# An antibody Fv against a Niyogibacteria nuclease domain

Target sequence: MDRQKQTGKFISRIAENLPEMNKEAMQRWIDDPQGLQEYLRGLSPEFDLLKFVGTVRVDGAERFVCDDEALKKANVGWTGSNFDRLFKGKVEENVSATELNIHKLKKPSVDQPIRKELGDKEEIHLVHFLNFLKNQNGGWCIAYIRDKKGKLWAVRACWFSVDRYWDVAARSVKHPFGWSAGSRVVSRK

Starting Fv: VH: DVKLVESGGGLVKLGGSLKLSCAASGFTLTPALLSWVRQTPEKRLELVATIDLDEGDIYHPDTMKGRFTISRDNAKNTLYLQMSSLKSEDTALYYCARDDYNLEPRKNYWGQGTTLTVSS VL: DVVMTQTPLSLPVSLGDPASISCRSSQSVLDPEGIDQLHWYLQKPGQSPKLLIYKVSNRASGVPDKFSGSGSGTDFTLKISRVEAEDQGVYFCSQNVRYQLTFGGGTKLEIK

In silico complex, binder last:
Amino acid sequence: MDRQKQTGKFISRIAENLPEMNKEAMQRWIDDPQGLQEYLRGLSPEFDLLKFVGTVRVDGAERFVCDDEALKKANVGWTGSNFDRLFKGKVEENVSATELNIHKLKKPSVDQPIRKELGDKEEIHLVHFLNFLKNQNGGWCIAYIRDKKGKLWAVRACWFSVDRYWDVAARSVKHPFGWSAGSRVVSRK
Amino acid sequence: DVKLVESGGGLVKLGGSLKLSCAASGFTLTPALLSWVRQTPEKRLELVATIDLDEGDIYHPDTMKGRFTISRDNAKNTLYLQMSSLKSEDTALYYCARDDYNLEPRKNYWGQGTTLTVSS
Amino acid sequence: DVVMTQTPLSLPVSLGDPASISCRSSQSVLDPEGIDQLHWYLQKPGQSPKLLIYKVSNRASGVPDKFSGSGSGTDFTLKISRVEAEDQGVYFCSQNVRYQLTFGGGTKLEIK
């Protein structure tokens, strides 16, 4: 059975099994296609890793340079050797303020399934990630960001509660060790 | 089981260079944190370098920075330490060591070491 | 770097007596998950170091329950409830936060 015919059967079964729903309730879903999309992602085992927890607005910059001052302003107290090599000195220009989606990882996972669930929303700008960290604390944050040469990396921040700053490191998106459940995954809206 | 065997030590002149090798066997596909740790004649243990797997972070203490380079050859299942600008304080027994990222329940593996002696 | 200070440096004990070794770090060894990354190794004569206790109080595989670890913050302790001849060697504490593996100066435990 081809994919299109199976999709049609699935949609028919959803229609047959809809709960009682008044016009206003149904219209609220119709008017919120992004909310509907996020809800429907939970029906697929392939998209069962991320629990949406909200959005955060972050500033952009006309010109951003990832220098020691920018890192200090983001409350970053330590950076790994890959981050230093790949991201220190990166320039981002004309980056608008935006909203970022925040998810929590429901079970341990390597990057590839997480990236697959994020889809075309996976990549964010470095300036947005640092501005996100500026007003956050606690736990682990993961984002997918391109380095100075355009290669995508998993950039993680973890909070050192005694030191009261972020440690930031970059690692390959093909790294075989996973992230722990409860990690925040930061993506485009 | 993981087995680590160091080699390549010997007598080297001040300012010289030497490359140590650590042959690993019993590998899984699961990567590990790999380190070179040296034991001085005074029996102190000092980190020389740590490498996360390919394209991972590398750490060198400030006292070793610029002189020592840790690397890995996956095809040969071998960890390396390239040493240059050797000083008398680099005289030590050099171990390679393996930790899993998750230390619980841990099997920490150390080789038997290879001796570097730096002479004037 | 995180400096690890062990006391005593030499620990002569009688067979069957308890022993206690102290380790103090110059700064916190707490990781982002709230776990103290403080470990103990035993190096017997002619051997490489072997992991004894990890994450303060967890015994490595095959380690007898006479070994126990405790502590928090910057102060940690290894205790041996009854010392036997096979326990002789040098004990090291270590920490490994941010890849910055550092060791204490060692405590040589000997039967007197």
């Amino acid at each position: 059975m081809d994919r299109q015919k199976q999709t049609g059967k699935f949609i028919s079964r959803i229609a047959e099994n809809l709960p009682e729903m008044n016009k206003e309730a149904m219209q609220r879903w119709i008017d919120d296609p992004q909310g509907l999309q996020e809800y429907l992602r939970g029906l697929s085992p392939e998209f069962d890793l991320l629990k949406f927890v909200g959005t955060v607005r972050v500033d952009g910059a006309e010109r951003f340079v990832c220098d020691d001052e920018a890192l200090k302003k983001a409350n970053v107290g330590w950076t790994g050797s890959n981050f230093d090599r790949l991201f220190k000195g990166k320039v981002e220009e004309n980056v608008s303020a935006t909203e970022l989606n925040i998810h929590k990882l429901k079970k341990p996972s390597v990057d590839q399934p997480i990236r697959k669930e994020l889809g075309d929303k996976e990549e964010i700008h470095l300036v947005h990630f640092l501005n996100f960290l500026k007003n956050q604390n606690g736990g682990w944050c993961i984002a997918y960001i391109r380095d100075k040469k355009g290669k995508l990396w998993a950039v993680r921040a973890c909070w050192f509660s005694v030191d009261r700053y972020w440690d930031v490191a970059a690692r390959s998106v093909k790294h075989p060790f996973g992230w722990s459940a409860g990690s925040r995954v930061v993506s485009r809206k | 089981d993981v087995k680590l065997v160091e080699s390549g030590g010997g007598l080297v002149k001040l300012g010289g260079s030497l490359k140590l090798s650590c042959a690993a066997s019993g590998f899984t596909l699961t990567p590990a944190l790999l380190s070179w740790v040296r034991q001085t004649p005074e029996k102190r243990l000092e980190l020389v370098a740590t490498i996360d797997l390919d394209e991972g972070d590398i750490y060198h203490p400030d006292t070793m920075k610029g002189r020592f380079t840790i690397s890995r050859d996956n095809a040969k299942n071998t960890l390396y330490l390239q040493m240059s600008s050797l000083k008398s304080e680099d005289t030590a027994l050099y171990y390679c060591a393996r930790d899993d990222y998750n230390l619980e329940p841990r099997k920490n593996y150390w080789g038997q070491g290879t001796t570097l002696t730096v002479s004037s | 770097d995180v400096v690890m200070t062990q006391t005593p440096l030499s620990l002569p004990v009688s067979l069957g007596d308890p022993a206690s070794i102290s380790c103090r770090s110059s700064q916190s060894v707490l990781d982002p998950e709230g776990i103290d990354q403080l470990h103990w190794y035993l190096q017997k004569p002619g051997q490489s170091p072997k992991l004894l206790i990890y994450k303060v109080s967890n015994r490595a595989s095959g380690v007898p329950d006479k070994f126990s670890g405790s502590g928090s913050g910057t102060d940690f302790t290894l205790k041996i409830s009854r010392v036997e001849a096979e326990d002789q060697g040098v004990y090291f504490c270590s920490q490994n936060v941010r890849y910055q593996l550092t060791f204490g100066g060692g405590t040589k435990l000997e039967i007197k």

## The site

The target was the Phage-Barnase-EndoU-ColicinE5/D-RelE like nuclease 2 domain-containing protein of a Niyogibacteria bacterium, possibly just one domain of it. Numbering is sequential along each chain. Binder residues are labelled VH or VL, and unlabelled residues belong to the target.

The starting VH lay against G80, S81 and N82 and the loop bearing H175 and F177. VL covered an aromatic patch of W78, W140, F160 and Y165, beside the acidic D163 and D167.

All structures and effects on binding here are computational predictions, not measurements. Each trial was compared with the template, the best design up to that point.

## CDR-L1 and the F177 loop

Trial 1 combined VH T30D, VH Y101A and VL P32N. VH T30 had no stable contact, VH Y101 hydrogen-bonded to H175 and lay against H175 and F177, and VL P32 rested on W140, C158 and F160. Introducing these swaps lowered the predicted affinity, and the template was kept. The variant could not be placed reliably on the target. Losing nonpolar contact on both sides of the site may have hurt, but no swap could be singled out.

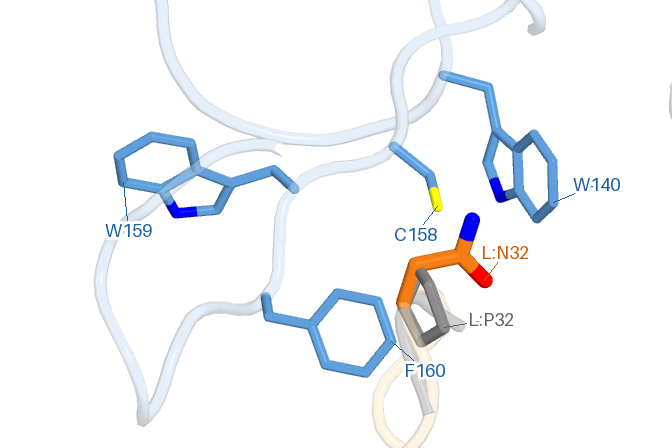
VL P32N overlaid on the template's pose near W140, C158, W159 and F160, with the old side chain gray, the new one orange and target residues blue. The close-ups each come from a single predicted structure, whose polar contacts are dashed; the text follows the consensus of the predictions, so the two can differ.

Trial 2 made VL P32Y alone, replacing the proline that met W140, C158 and F160. The predicted outcome was a loss of affinity, so the swap was dropped. The pose was uncertain, leaving no contacts to explain the result. Tyrosine is larger than proline and constrains the backbone less, which this particular template may not have accommodated.

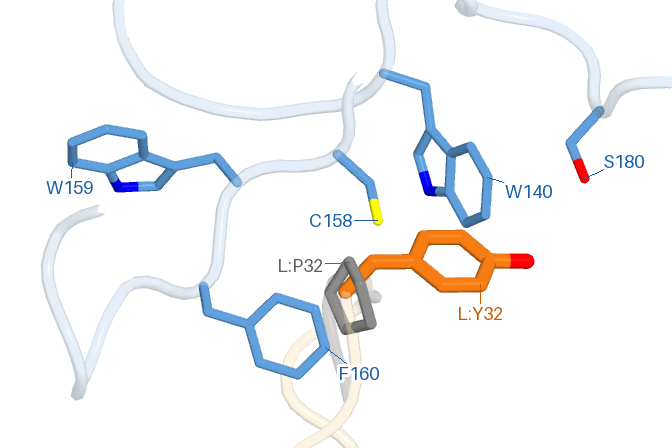
VL P32Y overlaid on the template's pose, with W140, C158, W159, F160 and S180.

## Around S81 and the neighbouring loops

Trial 3 paired VH D57E with VH I58P. VH D57 sat against G80 and hydrogen-bonded to the backbone of S81 and N82, while VH I58 bonded to S81 through its own backbone. Modelled binding was lower, and neither swap was kept. No dependable pose emerged. Glutamate carries its carboxylate farther out and proline lacks a backbone NH, so either could have disturbed these closely spaced bonds.

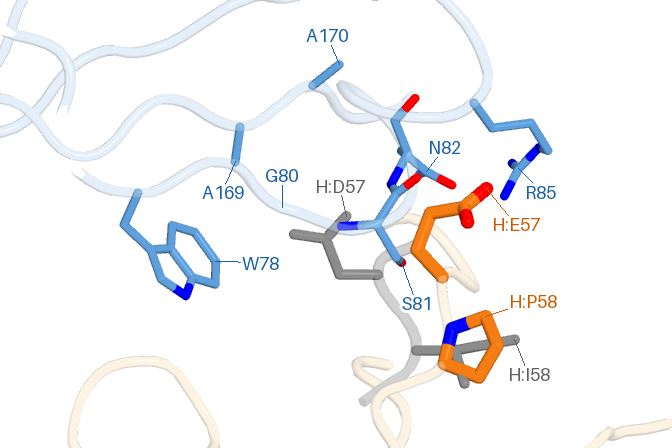
VH D57E and VH I58P overlaid on the template's pose near W78, G80, S81 and N82.

Trial 4 tested VH L29S, at a CDR-H1 position with no lasting target contact. Predicted binding was better than the template's, and the variant took its place. VH S29 only grazed F177, but the contacts of CDR-H2 shifted. VH D54 gained a salt bridge to R171, a backbone hydrogen bond to H175 and contact with F177. VH D52 lost its bond to H175, and VH E55 left K151 and W153. The benefit was probably indirect, with the smaller side chain letting the loops settle differently.

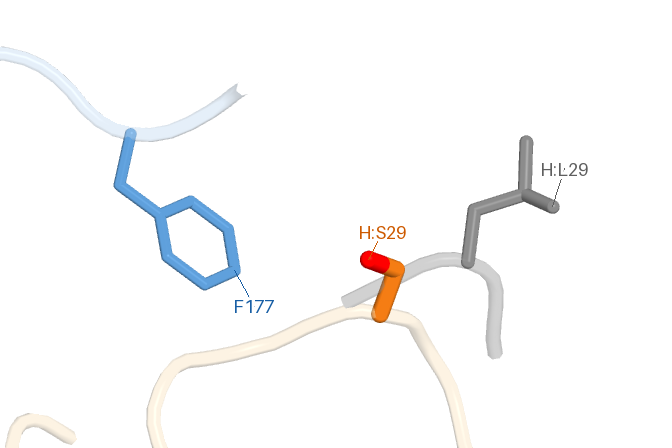
VH L29S beside F177, with the old binder overlaid on the new pose.

Trial 5 made VH D57P, replacing the aspartate that touched G80 and bonded to the S81 and N82 backbone. The computed change was a large decrease in binding, and the template stood. The variant had no trustworthy pose. Proline cannot supply the carboxylate's hydrogen bonds and also restricts the loop, so both chemistry and shape may have suffered.

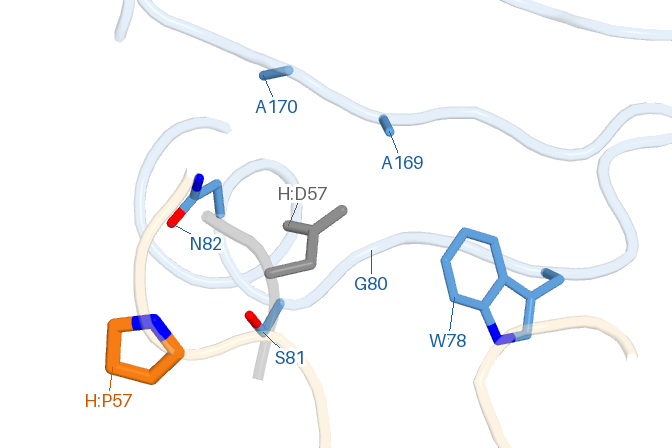
VH D57P overlaid on the template's pose near G80, S81 and N82.

Trial 6 brought together VH L53V, VH D57L and VL R98L. VH L53 brushed H175 and F177, and VH D57 held the S81 and N82 backbone. VL R98 lay against W78, F160, Y165 and D167, formed salt bridges with D163 and D167, and hydrogen-bonded to Y165. Expected affinity was far lower than the template's, and the swaps were discarded. The pose was unresolved. The leucines removed polar anchors from both chains, a likely cost that could not be divided between them.

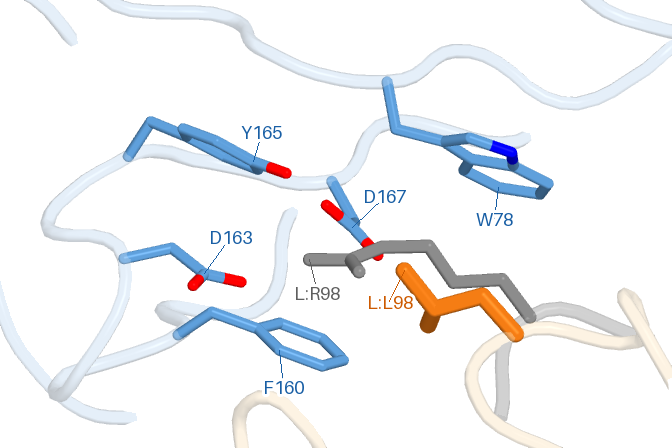
VL R98L overlaid on the template's pose among W78, F160, D163, Y165 and D167.

## The R171 and F160 surfaces

Trial 7 combined VH E55F, VL P32Y and VL G34N. VH E55 had a salt bridge to R156, contact with R171 and a backbone bond to N82. VL P32 still met W140, C158 and F160, and VL G34 had no regular partner. Introducing the swaps greatly raised the predicted affinity, and all were carried forward.

VH F55 kept the N82 bond and spread across R156, A169, A170, R171 and W179. VL Y32 covered the same residues as the proline, and VL N34 added a hydrogen bond to S161. Meanwhile VH D54 stopped resting against H175, and the hydrogen bonds from VL E33 to W140 and VL R98 to Y165 disappeared. An aromatic ring plausibly suited the alanines, tryptophan and flat arginine groups better than a carboxylate did, though no swap was isolated. VL P32Y had scored worse alone in trial 2, so either its context mattered or the other swaps outweighed it.

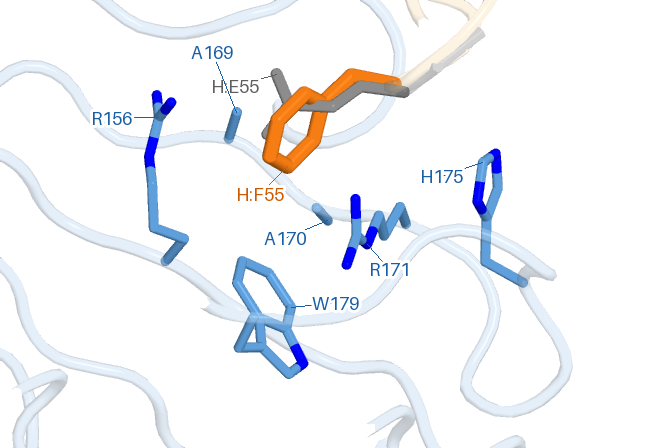
VH E55F with R156, A169, A170, R171, H175 and W179.

Trial 8 made VH L53F, VH D54H and VL Q100W. VH L53 and VH D54 both bonded to H175 through their backbones, and the aspartate also paired with R171 and touched F177. VL Q100 just reached W78. The predicted outcome was a large loss of affinity, and the template was retained. With no reliable pose, the cause stayed unclear. The larger rings may have crowded the interface, or histidine may have given up the salt bridge without making up for it.

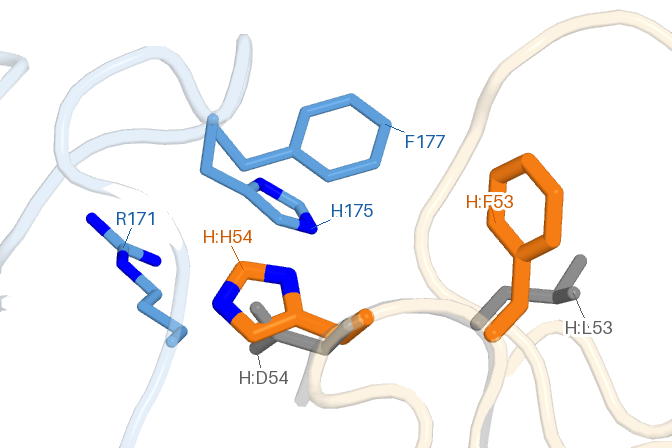
VH D54H and VH L53F near R171, H175 and F177.

Trial 9 paired VH T30S with VL V97L. VH T30 skimmed F177, and VL V97 rested against F160. Modelled binding was higher, and both swaps entered the template. VH S30 still only skimmed F177, VL L97 touched F160 more lightly than valine had, and VL R98 regained its bond to Y165. A small adjustment of CDR-L3 may have helped, but the swapped residues' own contacts did not explain the gain.

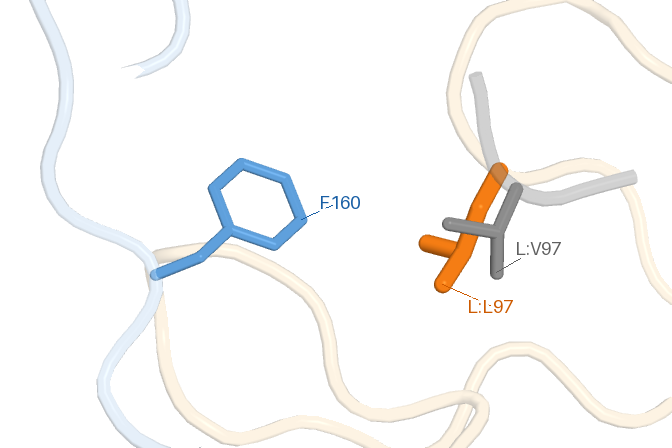
VL V97L beside F160.

Trial 10 combined VH D54Y, VH L103K and VL V56A. VH D54 had the R171 salt bridge, the H175 backbone bond and contact with F177, while the other positions had no persistent contacts. Predicted binding was better than the template's, and this variant became the template.

VH Y54 lay against R171, F177 and W179, bonded to R171 and H175 through its backbone, and reached the backbone of G178 with its hydroxyl. VH D57 gained a bond to S81, and VH F55 lost contact with A170. VH K103 and VL A56 stayed clear of the target, making tyrosine the likeliest contributor, though it was not tested alone. Its ring and hydroxyl appeared to compensate for the salt bridge in a way that the shorter histidine of trial 8 perhaps could not.

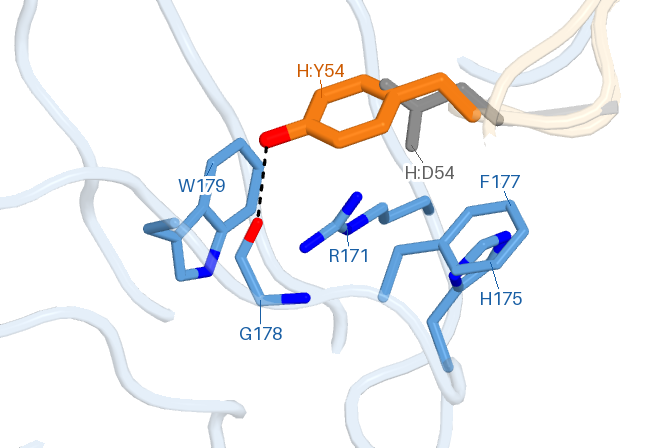
VH D54Y with R171, H175, F177, G178 and W179.

## The light-chain loops and VH position 55

Trial 11 made VL Y32W, VL R98G and VL Y99R. VL Y32 covered W140, C158 and F160, VL R98 bridged D163 and D167 amid the aromatics, and VL Y99 leaned on W78. Computed binding decreased sharply, and nothing was kept. The variant could not be positioned with confidence. Deleting the arginine side chain was a plausible cause, apparently not offset by an arginine next door, although the bulkier tryptophan could also have interfered.

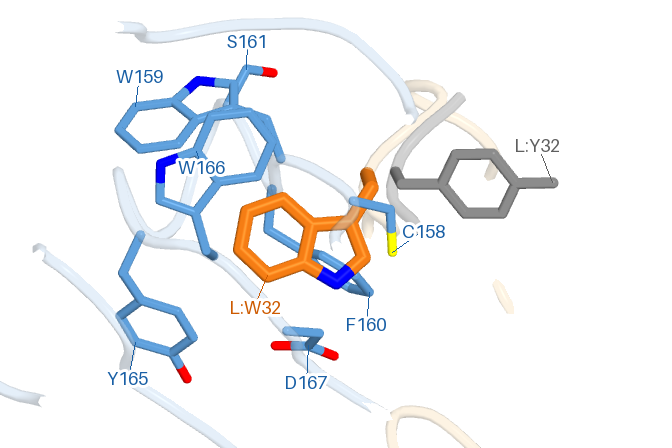
VL Y32W overlaid on the template's pose near C158, W159, F160 and S161.

Trial 12 combined VH S29T, VH F55I and VL N34V. VH S29 grazed F177, VH F55 bonded to N82 and covered R156, A169, R171 and W179, and VL N34 bonded to S161. Expected affinity was far lower, so the template stayed. VH T29 still grazed F177, but VH I55 kept only R171 and W179, and VL V34 merely brushed S161. VH Y54 also stopped resting against R171. Less coverage and lost hydrogen bonds probably accounted for the drop.

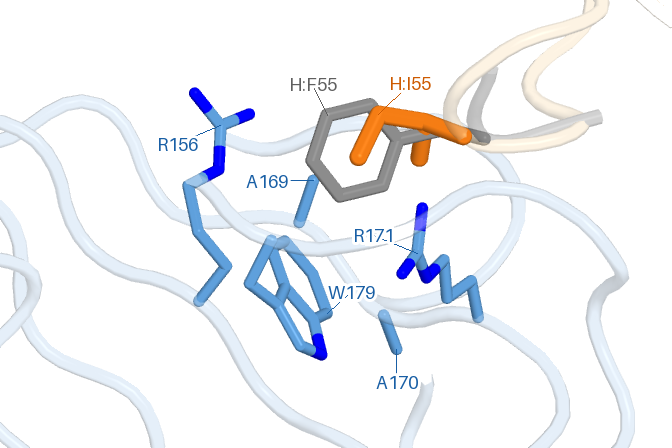
VH F55I with R156, A169, A170, R171 and W179.

Trial 13 paired VH F55I with VL N34T, again replacing the ring over the R156 and W179 surface and the amide bonded to S161. Introducing them greatly lowered the predicted affinity, and both were rejected. The same contacts were lost as in trial 12, and threonine's hydroxyl did not recover the S161 bond. VH S29T was therefore not needed for such a drop. Isoleucine seemed too compact and threonine too short, but their effects were not separated.

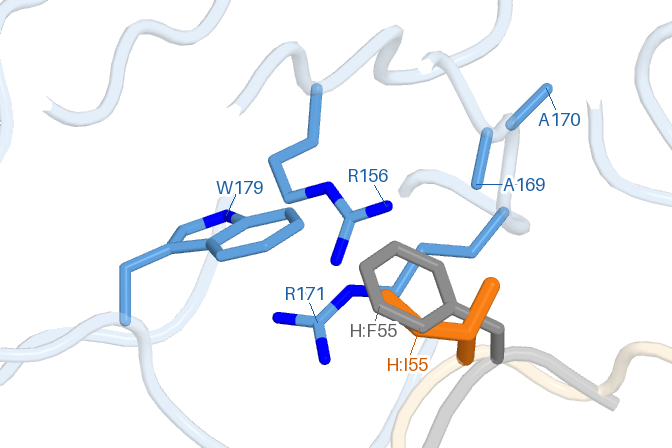
VH F55I in this variant, with R156, A169, A170, R171 and W179.

Trial 14 made VL R98Q alone, replacing the arginine that lay among W78, F160 and Y165 and paired with D163 and D167. The predicted outcome was a large loss of affinity, and the template was unchanged. No convincing pose was found. Glutamine can hydrogen-bond but is shorter and neutral, suggesting that charge and reach mattered here, consistent with the leucine and glycine variants.

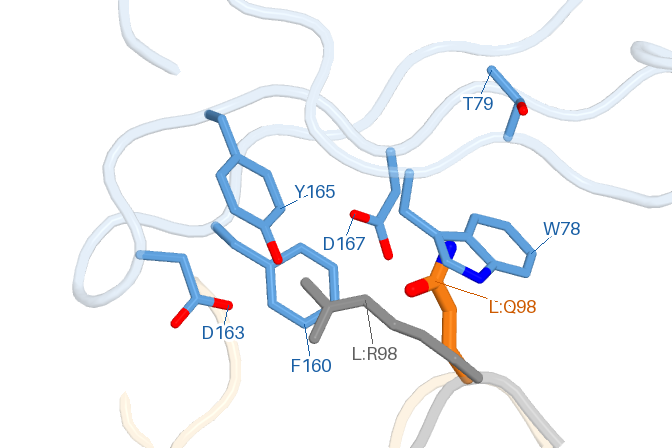
VL R98Q overlaid on the template's pose near W78, F160, D163, Y165 and D167.

## The assembled interface

The best design came from trial 10. It carried VH L29S, T30S, D54Y, E55F and L103K, together with VL P32Y, G34N, V56A and V97L. It was predicted to bind far better than the starting Fv, and its interface was modelled with confidence.

Final Fv: VH: DVKLVESGGGLVKLGGSLKLSCAASGFTSSPALLSWVRQTPEKRLELVATIDLYFGDIYHPDTMKGRFTISRDNAKNTLYLQMSSLKSEDTALYYCARDDYNKEPRKNYWGQGTTLTVSS VL: DVVMTQTPLSLPVSLGDPASISCRSSQSVLDYENIDQLHWYLQKPGQSPKLLIYKASNRASGVPDKFSGSGSGTDFTLKISRVEAEDQGVYFCSQNLRYQLTFGGGTKLEIK

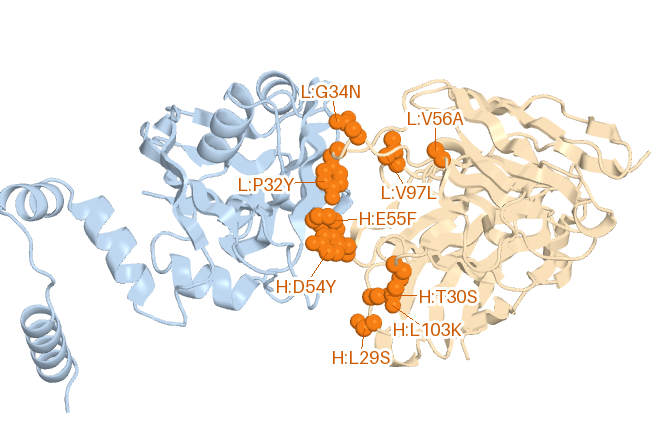
The whole final complex, with the target pale blue, the binder pale orange and side chains that differ from the start as orange spheres.

## What the target wants

The predictions favored aromatic side chains in CDR-H2: VH Y54 against R171, F177 and W179, with a hydroxyl for G178, and VH F55 across R156, A169, R171 and W179. They also favored a short carboxylate at VH 57 for S81 and N82, flanked by backbone hydrogen bonds from VH 53, 54, 55 and 58. Serine was preferred to leucine at VH 29, probably for an indirect reason.

On the light chain, they favored VL R98, whose length and charge suited aspartates surrounded by aromatics. VL N34 supplied a bond to S161, VL Y99 covered W78 and VL L30 met V162. VL Y32 fitted over W140, C158 and F160, but was favored only in company with other swaps.

The predictions argued most directly against proline at VH 57 and glutamine at VL 98, and every variant that replaced either original residue fared worse. With less certainty, since the swaps came in groups, they disfavored isoleucine at VH 55, valine or threonine at VL 34, proline at VH 58, and added bulk at VH 53 or VL 100.